# Substitutions in a minibinder against a PilZ domain-containing protein

The target is a PilZ domain-containing protein from Novosphingobium.

Target sequence: MTTGRRGNGRLHVRLPARLVTHTATRQVVLSDLSCNGARVLMHEPLAIGCEVVLEWDRFDAFGTVVWCHADRSGIAFIDPVEKAVLIATRALDDRARLPQDRELVRQVAKRWVEGSARL

Starting binder: SPAFFEPYFKRIAEADDPAAAVEATIENLDSLLDDDVNFYFGNPDAPDADDEEAEETYRRFRQGFEELLERARNGDPSKEEIAEYEARMKAALQ

All structures and outcomes here are computed predictions rather than measurements, and real binding may differ.

## 1. Y8->R

Problem: The starting binder is the incumbent, meaning the best design so far. How does it respond to Y8->R in its first helix?

Solution: The candidate ranks worse, so Y8 stays. Tyrosine rests against target I78, whereas arginine only grazes target T64, F77 and I78. Contacts appear elsewhere, including a salt bridge from binder R11 to target D79, but apparently do not make up for losing a ring against a hydrophobic side chain.

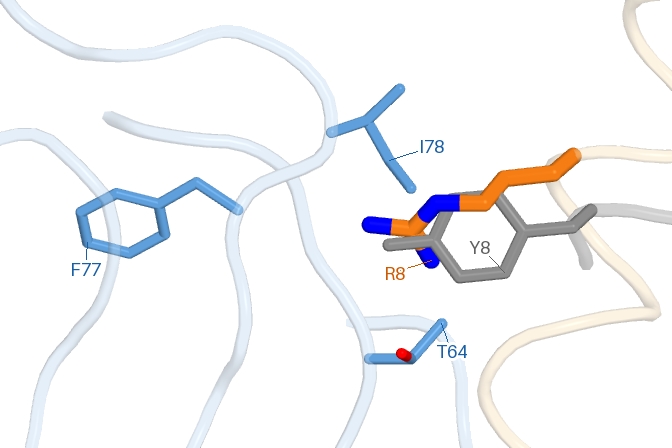
Y8->R beside target T64, F77 and I78, with the old side chain gray, the new one orange and target residues blue. The close-ups each come from a single predicted structure, whose polar contacts are dashed; some don't hold up in repeat predictions, and the text doesn't count them.

## 2. D35->Q

Problem: What happens when D35->Q puts an amide in place of an acid in the binder's second helix?

Solution: Computed binding goes down sharply, and D35 is kept. The aspartate forms a salt bridge with target R10, hydrogen-bonds to target S34 and lies against target N36. With glutamine, the binder cannot be placed reliably. Glutamine can still form hydrogen bonds, so the missing charge or extra length is the likely cause.

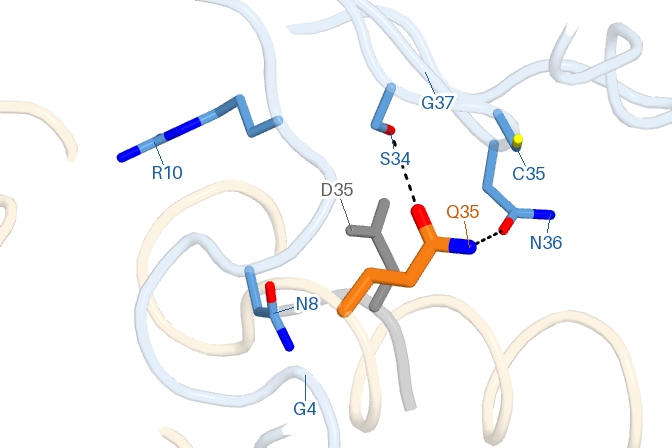
D35->Q among target residues including R10, S34 and N36.

## 3. F39->W

Problem: F39->W changes the aromatic ring at a position in the binder's third helix. How does this candidate rank?

Solution: It ranks far worse and is dropped. F39 nestles among target R10, A38, R39, W67 and G74, with a backbone hydrogen bond to W67. No dependable arrangement emerges with tryptophan, perhaps because its double ring is too large for so enclosed a site.

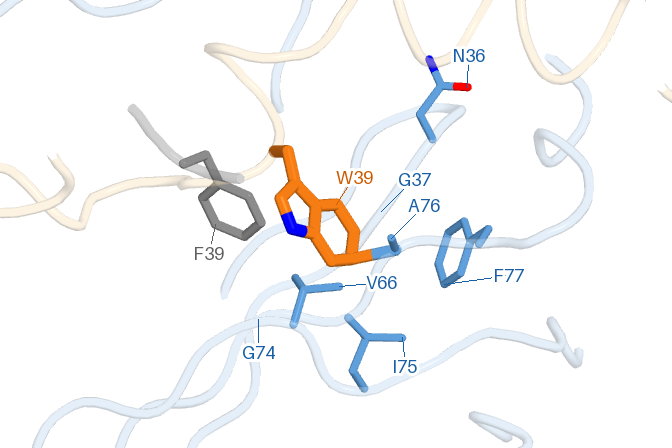
F39->W near target residues including G37, V66, G74 and A76.

## 4. N43->M

Problem: In a binder loop, N43->M exchanges a polar side chain for a longer, nonpolar one. What is the effect?

Solution: The substitution is predicted to destabilize the complex greatly, so N43 remains. Asparagine only brushes target H69, yet methionine leaves the binder's position uncertain. That faint contact does not explain the loss, though asparagine may help shape the loop.

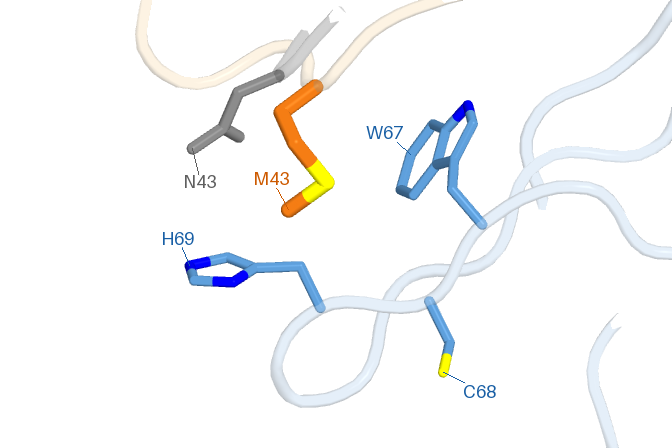
N43->M with target W67, C68 and H69.

## 5. D35->Y

Problem: How does the binder fare with an aromatic ring in its second helix, through D35->Y?

Solution: It ranks far below the incumbent, which stands. Aspartate's links to target R10, S34 and N36 give way to a complex with no clear geometry. Tyrosine offers a hydroxyl, but it is bulky and neutral, and probably cannot replace a compact acid beside arginine.

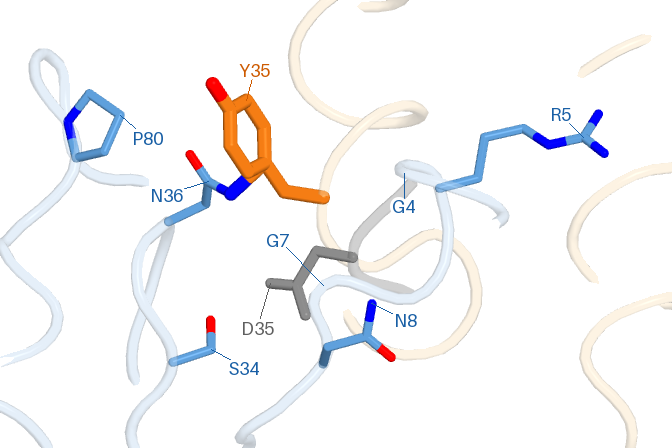
D35->Y with nearby target residues, including R5, N8, S34 and N36.

## 6. R11->A

Problem: R11->A shortens a side chain in the binder's first helix to a methyl group. What does computed binding do?

Solution: It goes down steeply, and R11 is retained. Arginine lies against target I78 in the incumbent, while the alanine candidate has no trustworthy placement. Arginine supplies both a long hydrocarbon stem and a charged tip, and this substitution removes them together, so either could matter.

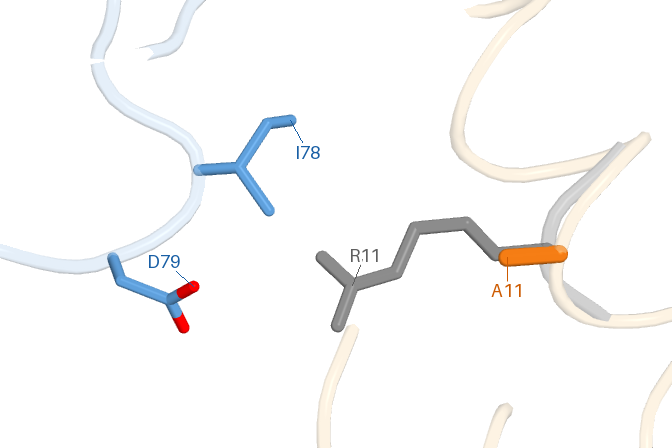
R11->A overlaid on the earlier design's pose, beside target I78 and D79.

## 7. A3->L

Problem: Where does A3->L, in the loop at the binder's N-terminus, leave the design?

Solution: The candidate ranks better and becomes the incumbent. Alanine sits against target I48, whereas leucine makes only glancing contact with target I48 and G49. A larger nonpolar group near isoleucine is chemically reasonable, but the contacts show no tighter packing and leave the gain unexplained.

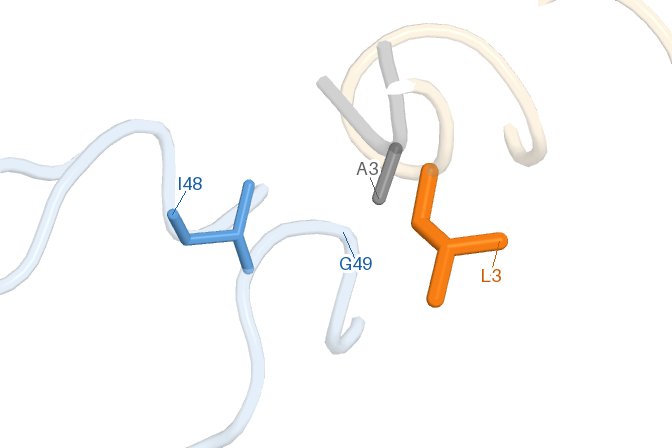
A3->L next to target I48 and G49.

## 8. L33->Q

Problem: With L3 carried forward, what follows from L33->Q in the binder's second helix?

Solution: Computed binding drops a long way, so L33 stays. The leucine has no consistent contact with the target, yet the glutamine candidate cannot be positioned with any certainty. The effect may be indirect, with leucine supporting the binder's fold near the contacting residues L32 and D35.

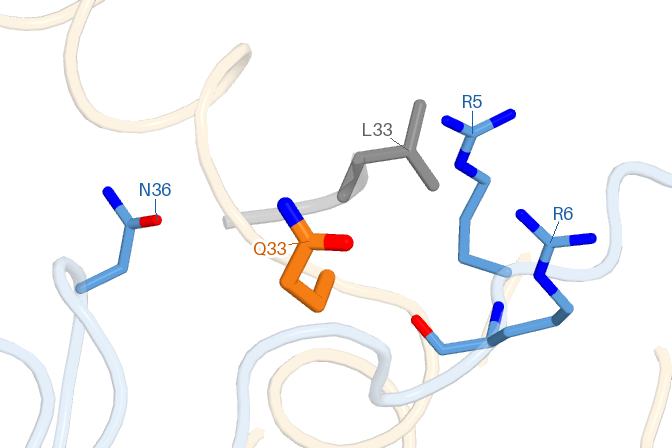
L33->Q superimposed on the earlier design's pose, with target R5, R6 and N36.

## 9. P44->Y

Problem: P44->Y swaps a proline in a binder loop for tyrosine. How do candidate and incumbent compare?

Solution: They rank about the same, and P44 is kept. Both residues lean on target W67. Either ring can offer a nonpolar face to tryptophan, which may be why the exchange makes little difference.

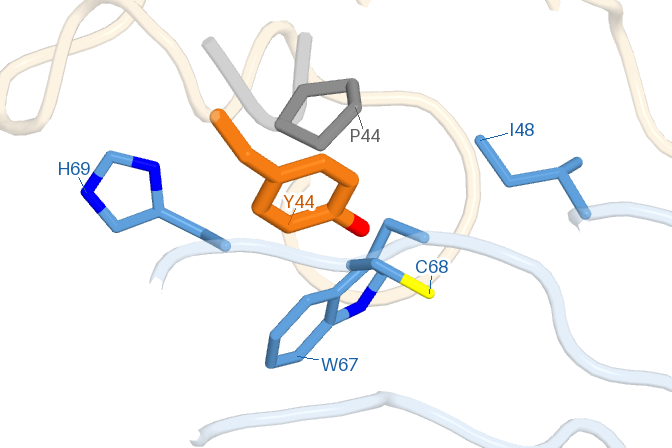
P44->Y alongside target I48, W67, C68 and H69.

## 10. R11->Q

Problem: What does R11->Q do by placing a neutral, polar side chain in the binder's first helix?

Solution: It is predicted to destabilize the complex severely and is not adopted. Arginine's contact with target I78 is replaced by an unresolved binding arrangement. Since neither glutamine nor alanine serves here, the position seems to need arginine's reach, its charge or both.

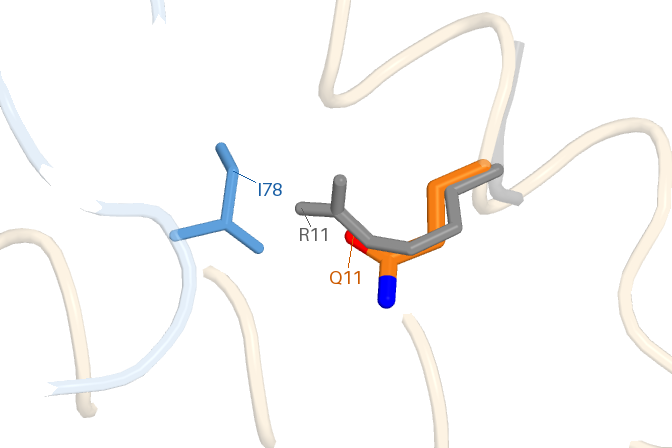
R11->Q laid over the earlier design's pose, beside target I78.

## 11. D36->S

Problem: Just after the binder's second helix, D36->S gives a loop position a small hydroxyl side chain. How does it rank?

Solution: Far worse, so D36 remains. The aspartate forms a salt bridge with target R10, as does its binder neighbor D35. With serine, the prediction settles on no reliable complex. This suggests that, in this incumbent, both acids help hold the binder against that arginine.

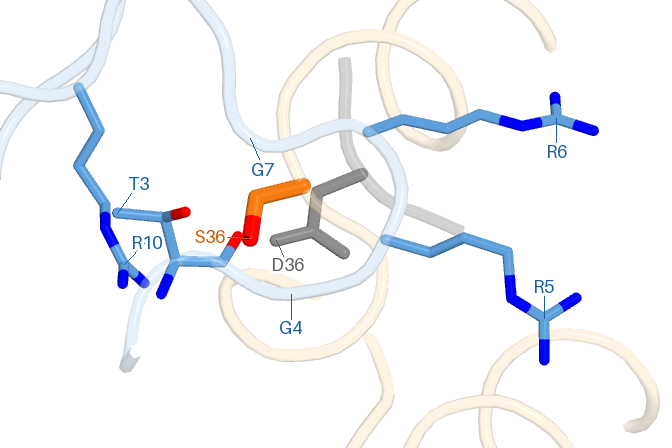
D36->S near target T3 through G7 and R10.

## 12. D35->L

Problem: D35->L keeps a branched shape in the binder's second helix but makes it nonpolar. What is the result?

Solution: Computed binding falls heavily, and the incumbent is unchanged. Leucine's side chain can make neither the salt bridge to target R10 nor the hydrogen bond to target S34, and the binder's placement becomes doubtful. Glutamine, tyrosine and leucine differ widely but are all neutral, which points to the negative charge as the likely requirement.

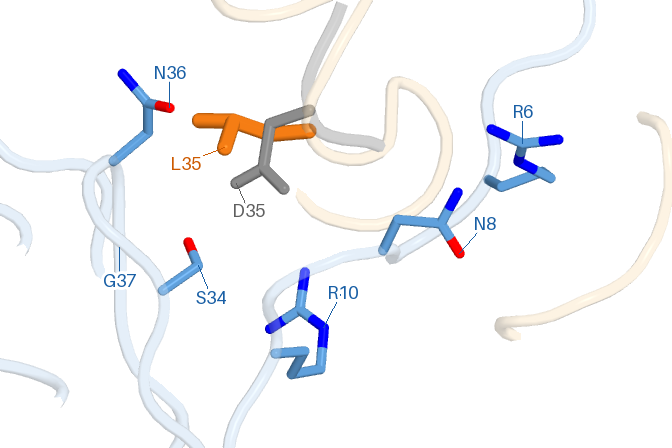
D35->L overlaid on the earlier design's pose, with target residues including R10, S34 and N36.

## 13. F39->Y

Problem: What comes of adding a hydroxyl to a ring in the binder's third helix, with F39->Y?

Solution: The candidate ranks much worse, and F39 is retained. Phenylalanine fits among target residues including A38, W67 and G74, but tyrosine yields no convincing fit. Tyrosine and tryptophan both add size and a polar group, so crowding or the cost of burying that group could account for both results.

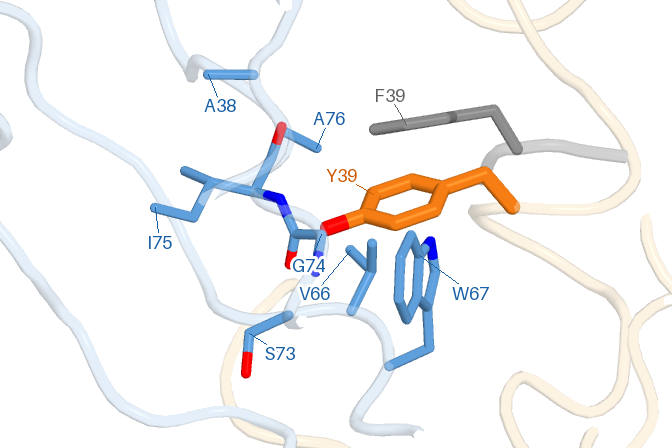
F39->Y set onto the earlier design's pose, near target residues including A38, W67 and G74.

## 14. P7->A

Problem: How does the complex respond to P7->A in the binder's first helix?

Solution: The substitution is predicted to stabilize it, and A7 joins L3 in the incumbent. Proline presses against target E51 and T64, while alanine only skims those residues and target G49. Meanwhile, binder R11 gains a salt bridge with target E51. Removing the proline ring may make room for this pairing, and alanine generally suits a helix better.

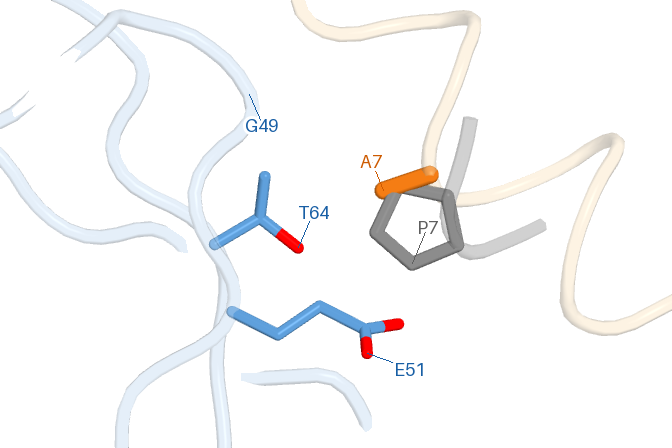
P7->A beside target G49, E51 and T64.

## 15. L32->P

Problem: L32->P exchanges one nonpolar residue for another in the binder's second helix. What happens to computed binding?

Solution: It goes down by a wide margin, so L32 stays. Leucine rests on target A76, and the proline candidate has no credible position on the target. Proline lacks the backbone NH used in helical hydrogen bonds, so it may both remove this contact and distort the helix carrying binder D35.

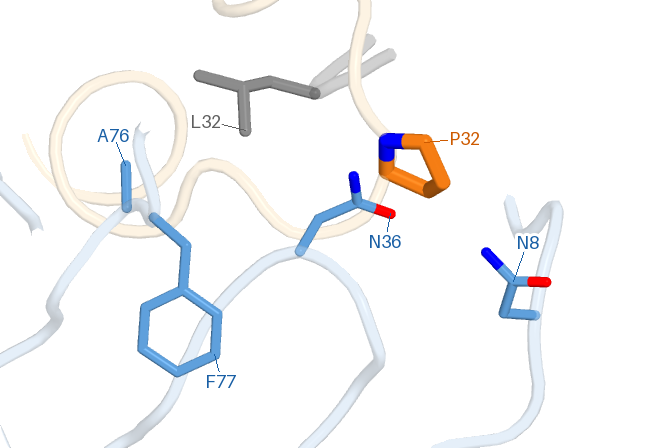
L32->P superimposed on the earlier design's pose, with target N8, N36, A76 and F77.

## 16. L33->Y

Problem: How does L33->Y, an aromatic substitution in the binder's second helix, compare with the incumbent?

Solution: It ranks worse and is set aside. Leucine now lightly touches target R5, while tyrosine makes no lasting target contact. Elsewhere, binder R11 switches its salt bridge from target E51 to D79. Binder D45 loses its salt bridge with target R72 and trades packing against target H69 for a backbone hydrogen bond, and binder L32 gains contact with target N36. These scattered changes suggest that tyrosine alters how the whole binder sits.

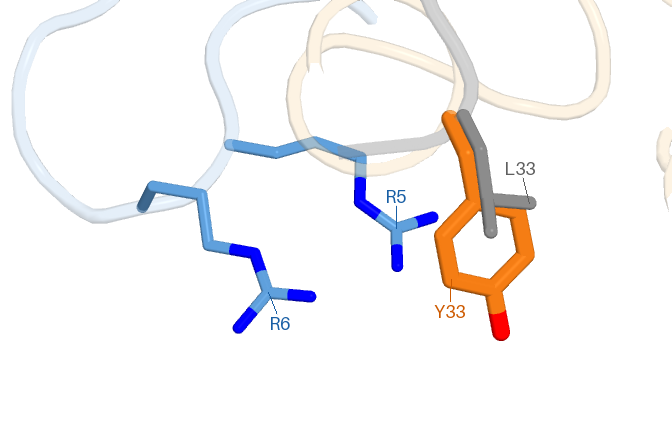
L33->Y near target R5 and R6.

## The resulting design and what the target favors

The best design is A3->L + P7->A, which ranks far better than the starting binder and has a confidently predicted interface.

Final sequence: SPLFFEAYFKRIAEADDPAAAVEATIENLDSLLDDDVNFYFGNPDAPDADDEEAEETYRRFRQGFEELLERARNGDPSKEEIAEYEARMKAALQ

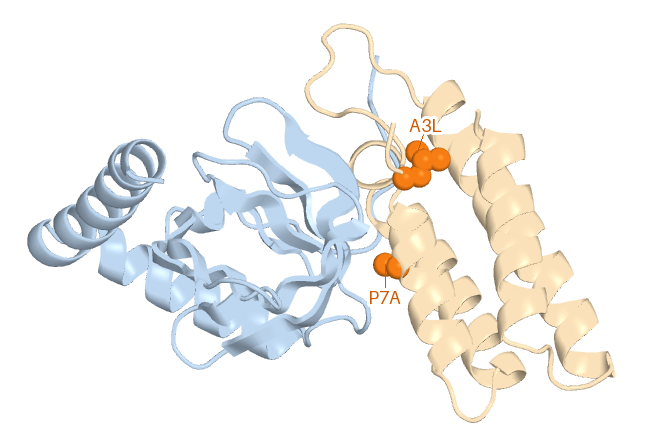
The whole final complex, with the target pale blue, the binder pale orange and the side chains from A3->L + P7->A as orange spheres.

The predictions favor a short acid at binder position 35, facing target R10 and S34, and phenylalanine at binder position 39, among target A38, R39, W67 and G74. They also favor arginine at binder position 11, which in the final complex pairs with target E51, hydrogen-bonds to target T64 and lies against target F62 and I78. Binder L32 supplies a nonpolar contact with target A76. Binder F4, Y40 and D45 also contribute contacts, though no substitution tests them.

Near the binder's N-terminus, L3 and A7 are preferred despite their light contacts, and Y8 does better than arginine. Binder position 44 accepts either proline or tyrosine against target W67.

The predictions argue against neutralizing binder D35, shortening R11, enlarging F39 or putting proline at position 32. They also favor keeping binder L33, D36 and N43: none is a main contact in the final complex, but every substitution tried at those positions lowers computed binding.